How does a small helical protein grip the face of a beta sheet? At this site on a WYL domain-containing protein from an unclassified Nitrospirota bacterium, oily and aromatic side chains lie among charged and polar ones. Covering the first kind releases water, while covering the second can cost them their hydrogen bonds.

The target sequence: MNQRILVSIAYIACRLIAGKKITSLYDTAEAMEIDVKQILDAEFIREFDETHKAGHTKGRMYEYKTSTGHPIEIFIDKRNFILHIKDSAAYFIGNVHKNNICFYNHKEASHFNYEIKAWSGESDKTTAPRFAPALSPNAGLF

The starting design, a 79-residue minibinder with no reliably predicted placement on the target: MSKKELKKTVKKLDKLLEKIEKAIDKKDFEKAEELIEEYNEILFDALNKAIKDKEANKLLEKFVLKLIYYIKKLEKAQQ

Co-folded model of the target and the binder:
């Protein structure tokens, strides 16, 4: 799966569920830190943030595009989400809990886990990033 | 997840889908939302138990797609 698509999913889900504009993630499977702006286009982040504020759907179903232009639908239930990429059979089931964004491709049984390392404040993107507190790795889901 | 537990779960989800359809058809949107919440709890619990169980995941896939379908149907019916 394209890394830009996966990081788009993590960004969108985290923004909708936790309200955090993530700037840094740690990919636990690949043991690497990800700079979100390096993977996601700055224009995508700006447009997503403007679209999210304005609201585009009623209820718990949301429609967006990834940074690669793929149309998606995301359903939010508390900390859980189901994300469907509309022009394919791909869907993801995931959870945003504490400082972890976990999801998997249900059809292919591929599993992805990102730890939130930093995010910007909601008031100003020039504010120093806030760092996630240290967490137990045993989140109890996925 | 045992095959017996999975079969019980599938029967519960199927029954809930019938109830959700009927509630939307009757325009009882509050009841449809309550039924979808019950469906979600059962479905997400089953998905978590089946996360590494390829056969159970395959069987549960249709219920994930049905959830998306009925959420869209409910939103459209409320327009």
């Amino acid at each position: 799966m394209n890394q830009r698509i996966l990081v788009s999913i993590a960004y969108i889900a985290c923004r909708l569920i936790a309200g955090k504009k993530i700037t840094s993630l740690y990919d636990t499977a690949e043991a690497m830190e990800i700079d979100v702006k390096q993977i996601l286009d700055a224009e995508f982040i700006r447009e997503f943030d403007e679209t999210h504020k304005a609201g585009h759907t009623k209820g718990r179903m949301y429609e967006y595009k990834t940074s690669t232009g793929h149309p998606i639908e995301i359903f939010i239930d508390k900390r859980n989400f189901i994300l469907h990429i509309k022009d394919s059979a791909a869907y993801f089931i995931g959870n945003v809990h504490k400082n972890n964004i976990c999801f998997y491709n249900h059809k292919e049984a591929s599993h992805f886990n990102y730890e939130i390392k930093a995010w910007s404040g909601e008031s100003d993107k020039t504010t120093a990033p806030r760092f996630a507190p240290a967490l137990s790795p045993n989140a109890g889901l996925f | 997840m045992s095959k017996k537990e999975l079969k019980k779960t599938v029967k519960k989800l199927d029954k809930l889908l019938e109830k959700i359809e009927k509630a939307i058809d009757k325009k009882d949107f509050e009841k449809a939302e309550e039924l979808i919440e019950e469906y979600n709890e059962i479905l997400f619990d089953a998905l978590n138990k089946a996360i590494k169980d390829k056969e159970a995941n395959k069987l549960l896939e249709k219920f994930v797609l049905k959830l998306i379908y009925y959420i869209k149907k409910l939103e459209k019916a409320q327009q």

Every structure and binding effect here is computed, not measured. In each trial, a script chooses mutations to the current lead, the best binder so far.

Problem: Do Leu47 to Met, Asn57 to Met and Ile71 to Phe bring stronger binding than the starting design offers?

Solution: No, predicted binding is about the same, and the start remains the current lead. The variant does settle into position, with Met47 on target Ile93, Met57 on target Tyr104, and Phe71 against target Arg60, Met61 and Phe75. These contacts leave the tie unexplained.

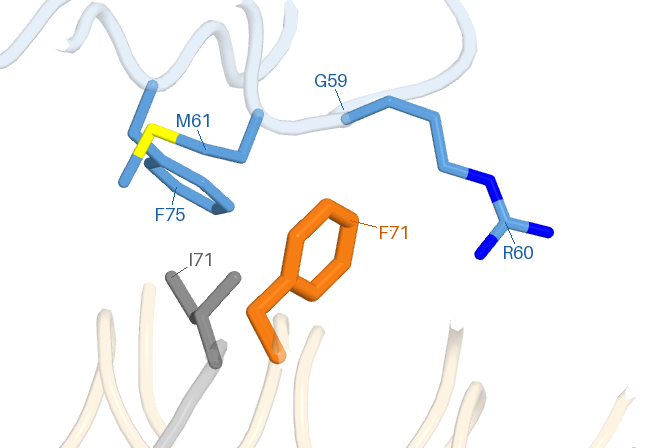
Ile71 to Phe near target Arg60, Met61 and Phe75, with the old side chain gray, the new one orange and target residues blue. Only one of the repeated predictions is pictured each time, with dashes for its possible hydrogen bonds; the text goes by what most predictions agree on, which may be fewer bonds.

Problem: With Phe44 to His and Glu75 to Phe, does the binder become less sticky?

Solution: No, it is predicted to be about equally sticky, and neither mutation is kept. Neither version docks convincingly, so there are no contacts to interpret.

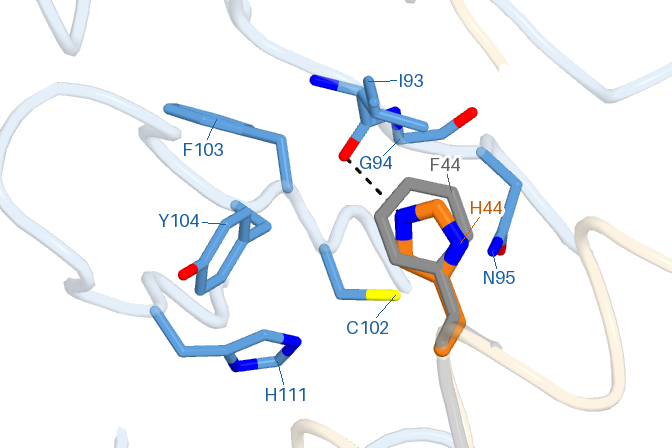
Phe44 to His near target Ile93, Tyr104 and His111, with the old binder overlaid on the new pose.

Problem: Suppose Phe44 to Val, Ile71 to Ala and Glu75 to Met are introduced. What happens to binding?

Solution: It is predicted to improve, and this becomes the current lead. The binder now has a defined seat: in helix 2, Val44 grazes target Ile82, while in helix 3, Ala71 meets target Met61 and Phe75, and Met75 leans on the same methionine. Smaller side chains at 44 and 71 may let the helices approach the sheet, though no single mutation can claim the credit.

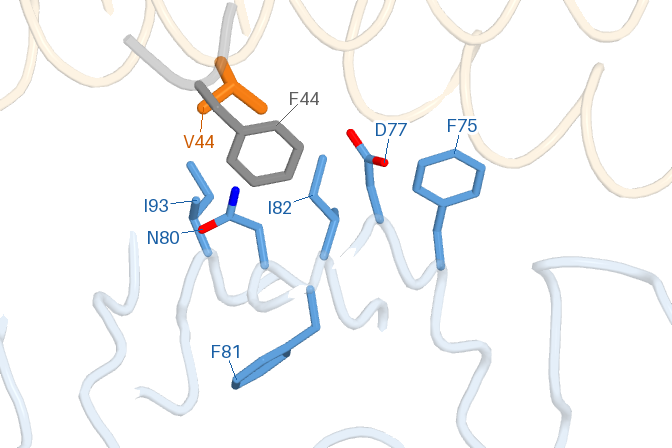
Phe44 to Val near target Asp77, Asn80, Ile82 and Ile93.

Problem: We need a binder at least as good as the current lead. Does Val64 to Asn with Ala71 to Val clear that bar?

Solution: No, its predicted binding falls far short. Val64 rests on target Tyr91 and Ala71 on target Met61 and Phe75, but the variant has no dependable placement. A polar amide may spoil the first contact, or a branched valine may crowd the second.

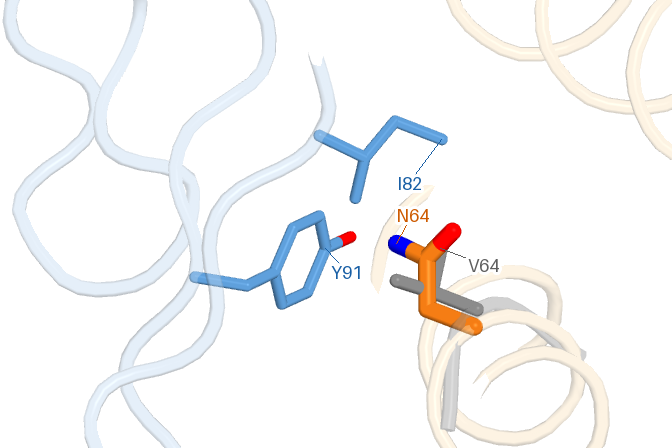
Val64 to Asn near target Ile82 and Tyr91, with the variant overlaid on the earlier pose.

Problem: Do Asn40 to Tyr, Leu47 to Phe and Gln79 to Arg strengthen binding?

Solution: No, predicted binding weakens sharply, and the docking becomes uncertain. In the current lead, Asn40 touches target Phe75 and hydrogen-bonds to target Asp77, Leu47 lies on target Ile93, and terminal Gln79 makes no lasting contact. The aromatic replacements may be too bulky for this face of helix 2.

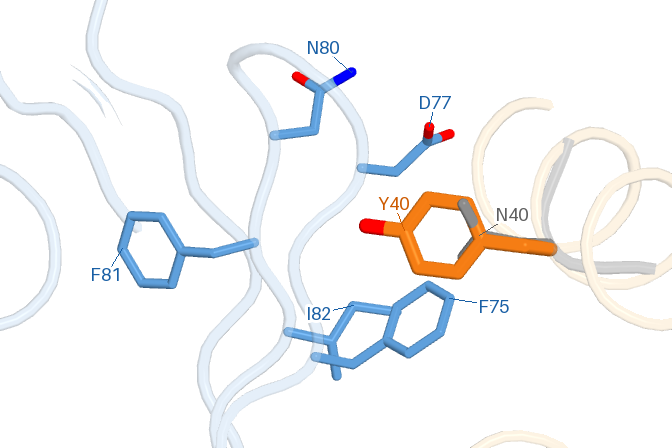
Asn40 to Tyr near target Phe75, Asp77 and Ile82, with the variant overlaid on the earlier pose.

Problem: Do Glu41 to Asp and Ile68 to Phe make the binder less sticky?

Solution: No, it is predicted to be stickier, and both carry forward. Ile68 in helix 3 touches target Met61, Glu73 and His84; Phe68 keeps these and adds target Ile74, Phe75 and Ile82. The broad ring plausibly covers enough sheet to outweigh some costs. Asp41 sits near the like charge of target Asp77, where Glu41 has no steady partner. Binder Asn40 also loses its hydrogen bond, and Lys72 its packing on target Glu73.

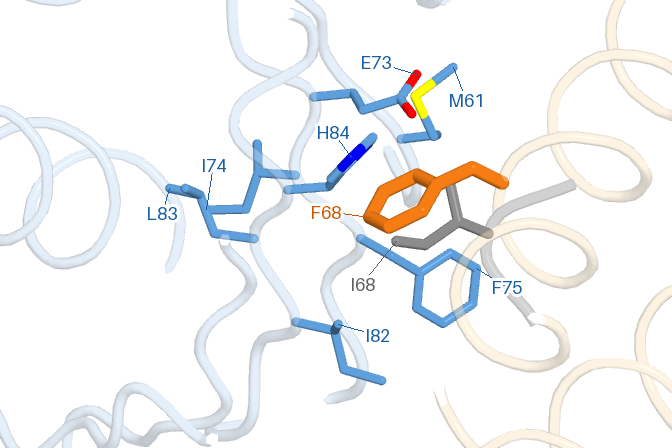
Ile68 to Phe among target Met61, Glu73, Phe75, Ile82 and His84.

Problem: Suppose the binder takes Asn48 to Pro and Ala71 to Leu. How does binding respond?

Solution: It is expected to weaken greatly, with no clear docking left. Asn48 only brushes target Ile93, but proline lacks a backbone NH and may disrupt helix 2. Leucine could also overfill the space alanine occupies against target Met61 and Phe75.

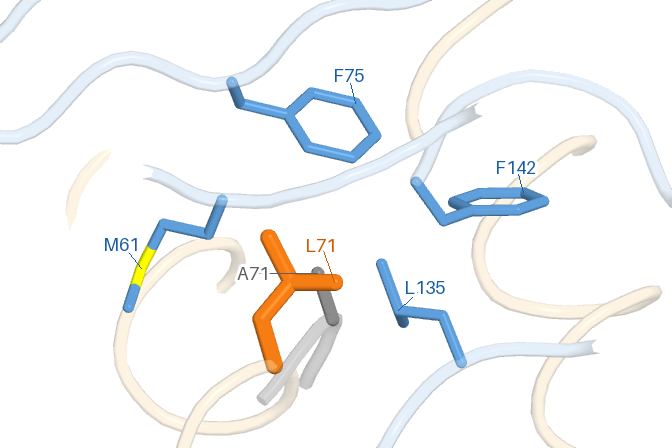
Ala71 to Leu beside target Met61 and Phe75.

Problem: Does a variant with Glu33 to Ala, Glu61 to Ala and Leu67 to Met at least match the current lead?

Solution: No, it is predicted to fall short. Ala33 finds a new contact with target Leu141, Ala61 stays on target Tyr91, and Met67 touches target Ile82 as well as Phe75. But the binder shifts, rearranging helix 2's contacts and taking Ile36 and Ala71 off target Phe75. That reseating may cost more than it gains.

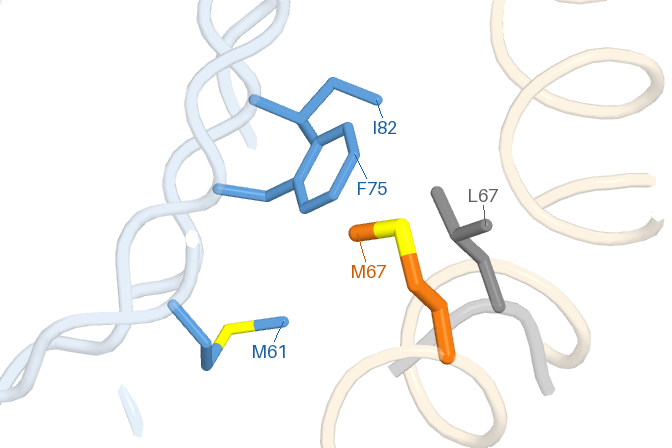
Leu67 to Met near target Met61, Phe75 and Ile82.

Problem: Do Leu47 to Gln, Ala71 to Val and Leu74 to Tyr bring tighter binding?

Solution: No, computed binding is much weaker, and the placement is unreliable. Leu47 packs against target Tyr91 and Ile93, a surface that probably suits polar glutamine poorly. Valine again adds bulk at 71, while Leu74 has no steady target contact to lose.

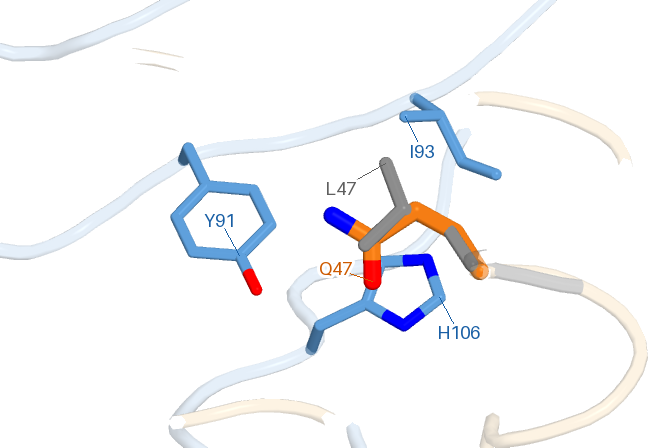
Leu47 to Gln near target Tyr91, Ile93 and His106, with the variant overlaid on the earlier pose.

Problem: With Asn48 to Val and Met75 to His, does the binder lose stickiness?

Solution: Yes, it is predicted to be less sticky. Position 48 skims target Ile93 either way. His75, however, gives up methionine's packing on target Met61 and only grazes target Pro137, making that lost nonpolar contact the likelier cause.

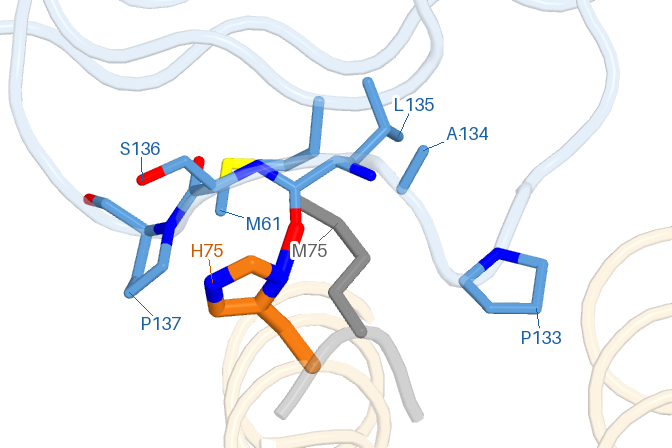
Met75 to His near target Met61 and Pro137.

Problem: Suppose Ile51 to Gln is introduced alone. What happens to binding?

Solution: It is predicted to weaken. In the loop between helices 2 and 3, Gln51 retains isoleucine's contact with target Tyr104, adds a backbone hydrogen bond to it, and bonds to target His111. Meanwhile, binder Leu47 leaves target Tyr91. Hydrogen bonds must compete with water, and these may not repay the lost packing.

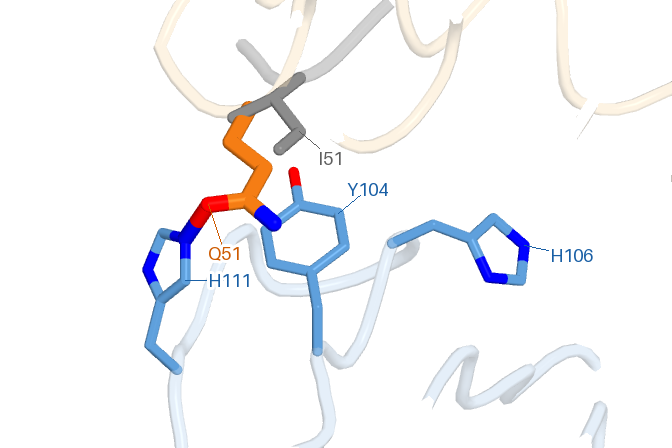
Ile51 to Gln near target Tyr104, His106 and His111.

Problem: The current lead sets the bar. Does Asn40 to Gln with Asn57 to Lys clear it?

Solution: No, predicted binding falls far below it, and the variant finds no trustworthy position. Asn40 sits against target Phe75, where a longer side chain may not fit. Asn57 in helix 3 makes a backbone hydrogen bond with target Tyr91 and bonds to target His106, an arrangement that a long, positive lysine could upset.

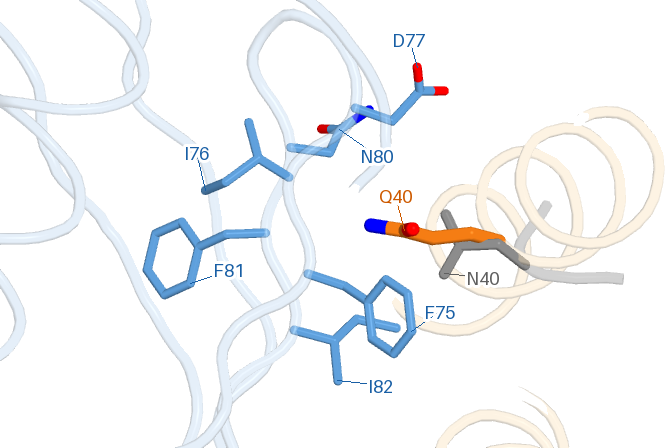
Asn40 to Gln near target Phe75, Asp77 and Asn80.

Problem: Do Glu33 to Asp and Asn57 to Glu produce stronger binding?

Solution: Yes, stronger binding is predicted, and both join the current lead. Glu33 in helix 2 has no steady partner, whereas the shorter Asp33 forms a salt bridge with target Arg60. Glu57 keeps the backbone bond with target Tyr91 and now hydrogen-bonds to target Tyr104, resting against target His106 instead of bonding to it. Either carboxylate, or both, could explain the gain.

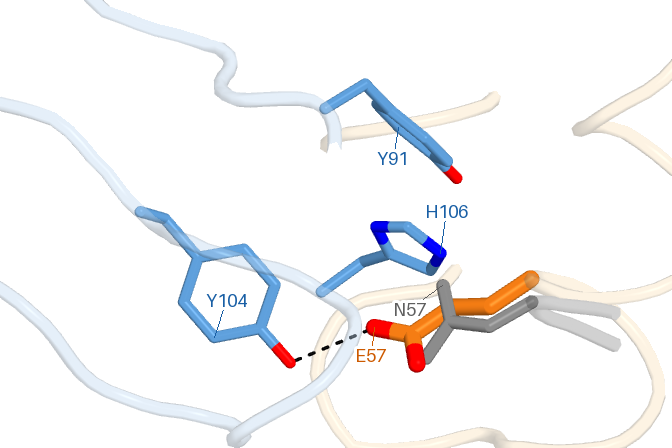
Asn57 to Glu among target Tyr91, Tyr104 and His106.

Problem: Does Ile51 to Gln together with Lys52 to Gly leave the binder less sticky?

Solution: No, it is predicted to be stickier, and both are kept. Gln51 again touches target Tyr104 and bonds to target His111. Where Lys52 merely brushes that tyrosine, Gly52 forms a backbone hydrogen bond to it. Binder Glu61 gains a bond to target His106, and Glu57 trades its backbone bond with target Tyr91 for packing on target Tyr104. Since Gln51 alone hurts an earlier lead, glycine's flexibility may be what lets the loop accommodate it, although Asp33 and Glu57 are also new since then.

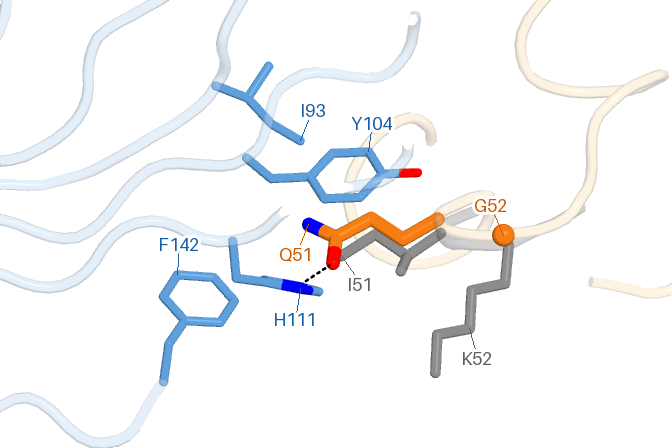
Ile51 to Gln and Lys52 to Gly near target Ile93, Tyr104 and His111.

Problem: Suppose Asp41 to Glu and Asn48 to Phe go in. What becomes of binding?

Solution: Little change is predicted, so the current lead stands. Phe48 lies against target Ile93 and Gly94, a fuller contact than asparagine's, and binder Val44 and Leu47 gain packing too. Position 41 remains an acid near target Asp77. The contacts do not reveal why the extra packing brings no benefit.

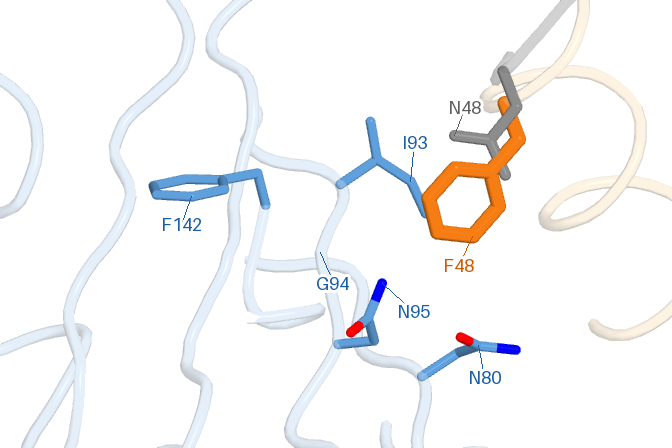
Asn48 to Phe near target Asn80, Ile93 and Gly94.

Problem: Is the Asn40 to Ala variant at least as good as the current lead?

Solution: Yes, it surpasses it in predicted binding and takes its place. Ala40 keeps the contact with target Phe75 and also nestles against target Asp77, as Val44 now does. Binder Asp33 gains a backbone hydrogen bond with target Arg60, Asp41 forms a salt bridge with target Lys78, and Glu37 escapes the like charge of target Asp77. This lone mutation earns the credit, probably because small, helix-friendly alanine lets helix 2 seat better.

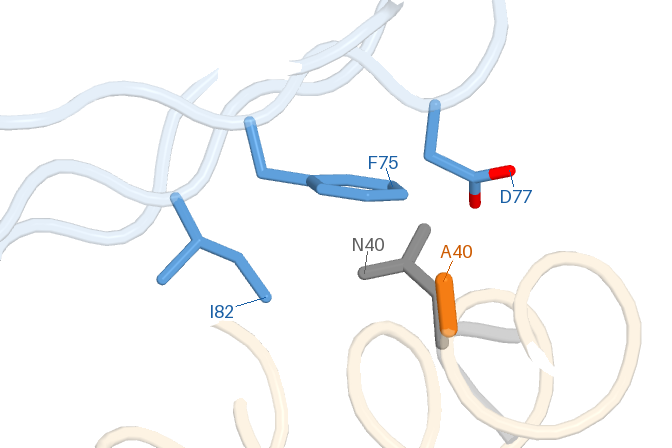
Asn40 to Ala near target Phe75, Asp77 and Ile82.

Problem: Do Ile36 to Trp and Asn48 to Phe tighten binding?

Solution: No, modelled binding weakens greatly. Trp36 touches target Phe75 as isoleucine does, and Phe48 spreads over target Asn80, Ile93 and Gly94. But binder Asp33 loses its links to target Arg60, and Asp41 switches from target Lys78 to that arginine. Phe48 is tolerated in an earlier combination, so suspicion falls on the tryptophan, whose bulk may disturb these charge pairs.

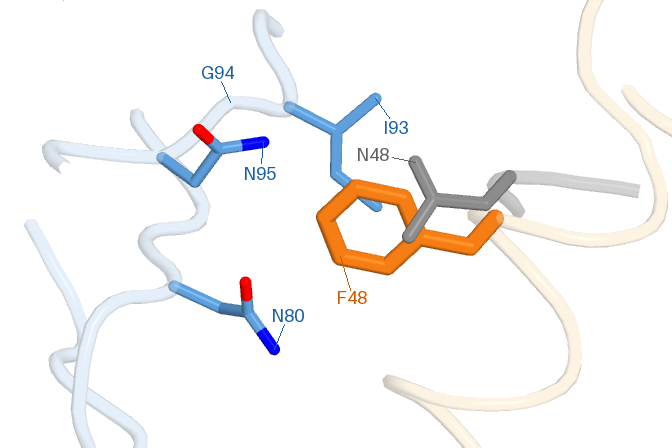
Asn48 to Phe beside target Asn80, Ile93, Gly94 and Asn95.

Problem: With Leu43 to Tyr and Gln51 to Arg, is the binder less sticky?

Solution: Yes, far less, by prediction. Tyr43 keeps leucine's contact with target Ile82 and adds target Ile93, while Arg51 preserves glutamine's contacts with target Tyr104 and His111. Along helix 2, however, Val44 leaves target Asp77 and Asn80, Asp33 loses its backbone bond with target Arg60, and Glu37 again nears target Asp77. The larger ring may wedge the helix away, though arginine could share the blame.

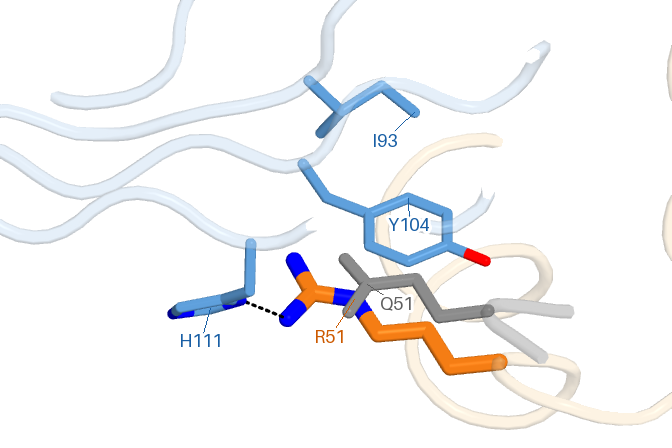
Gln51 to Arg near target Ile93, Tyr104 and His111.

The best design overall is the one completed by Asn40 to Ala, and it is predicted to bind far better than the start. Its mutated residues are Asp33, Ala40, Asp41, Val44, Gln51, Gly52, Glu57, Phe68, Ala71 and Met75.

The final sequence: MSKKELKKTVKKLDKLLEKIEKAIDKKDFEKADELIEEYADILVDALNKAQGDKEAEKLLEKFVLKLFYYAKKLMKAQQ

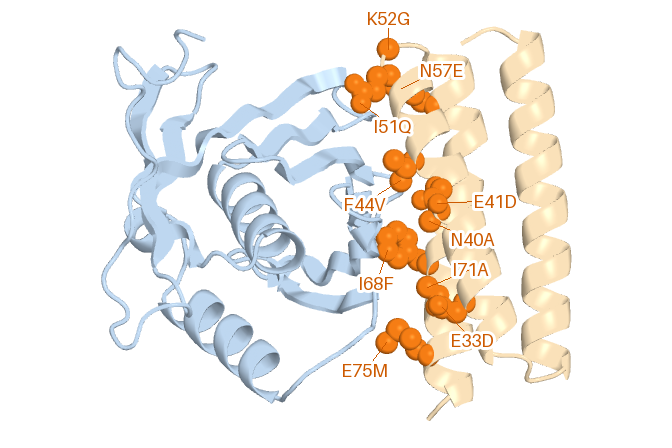
The whole final complex, with the target pale blue, the binder pale orange and side chains that differ from the start as orange spheres.

For this target, the predictions favor a close-fitting nonpolar core. On binder helix 3, that means an aromatic ring at 68 spanning target Met61, Phe75, Ile82 and His84, supported by Val64, a small Ala71 and Met75. On helix 2, it means alanine at 40 and modest aliphatic side chains at 36, 43, 44 and 47, facing target Phe75, Ile82, Tyr91 and Ile93.

Around that core, they favor polar partners: acids at binder 33, 37 and 41 for target Arg60 and Lys78, and glutamates at 57 and 61 for target Tyr104 and His106. In the loop, Gln51 paired with Gly52 serves target His111 and Tyr104.

The predictions disfavor variants with extra bulk at binder 36, 40, 43 or 71, polar replacements at 47, 64 or 75, positive charges at 51 or 57, or proline within helix 2. Those warnings come from combined mutations, so each is tentative. Across the interface, an added contact seems to matter less than keeping both helices seated on the sheet.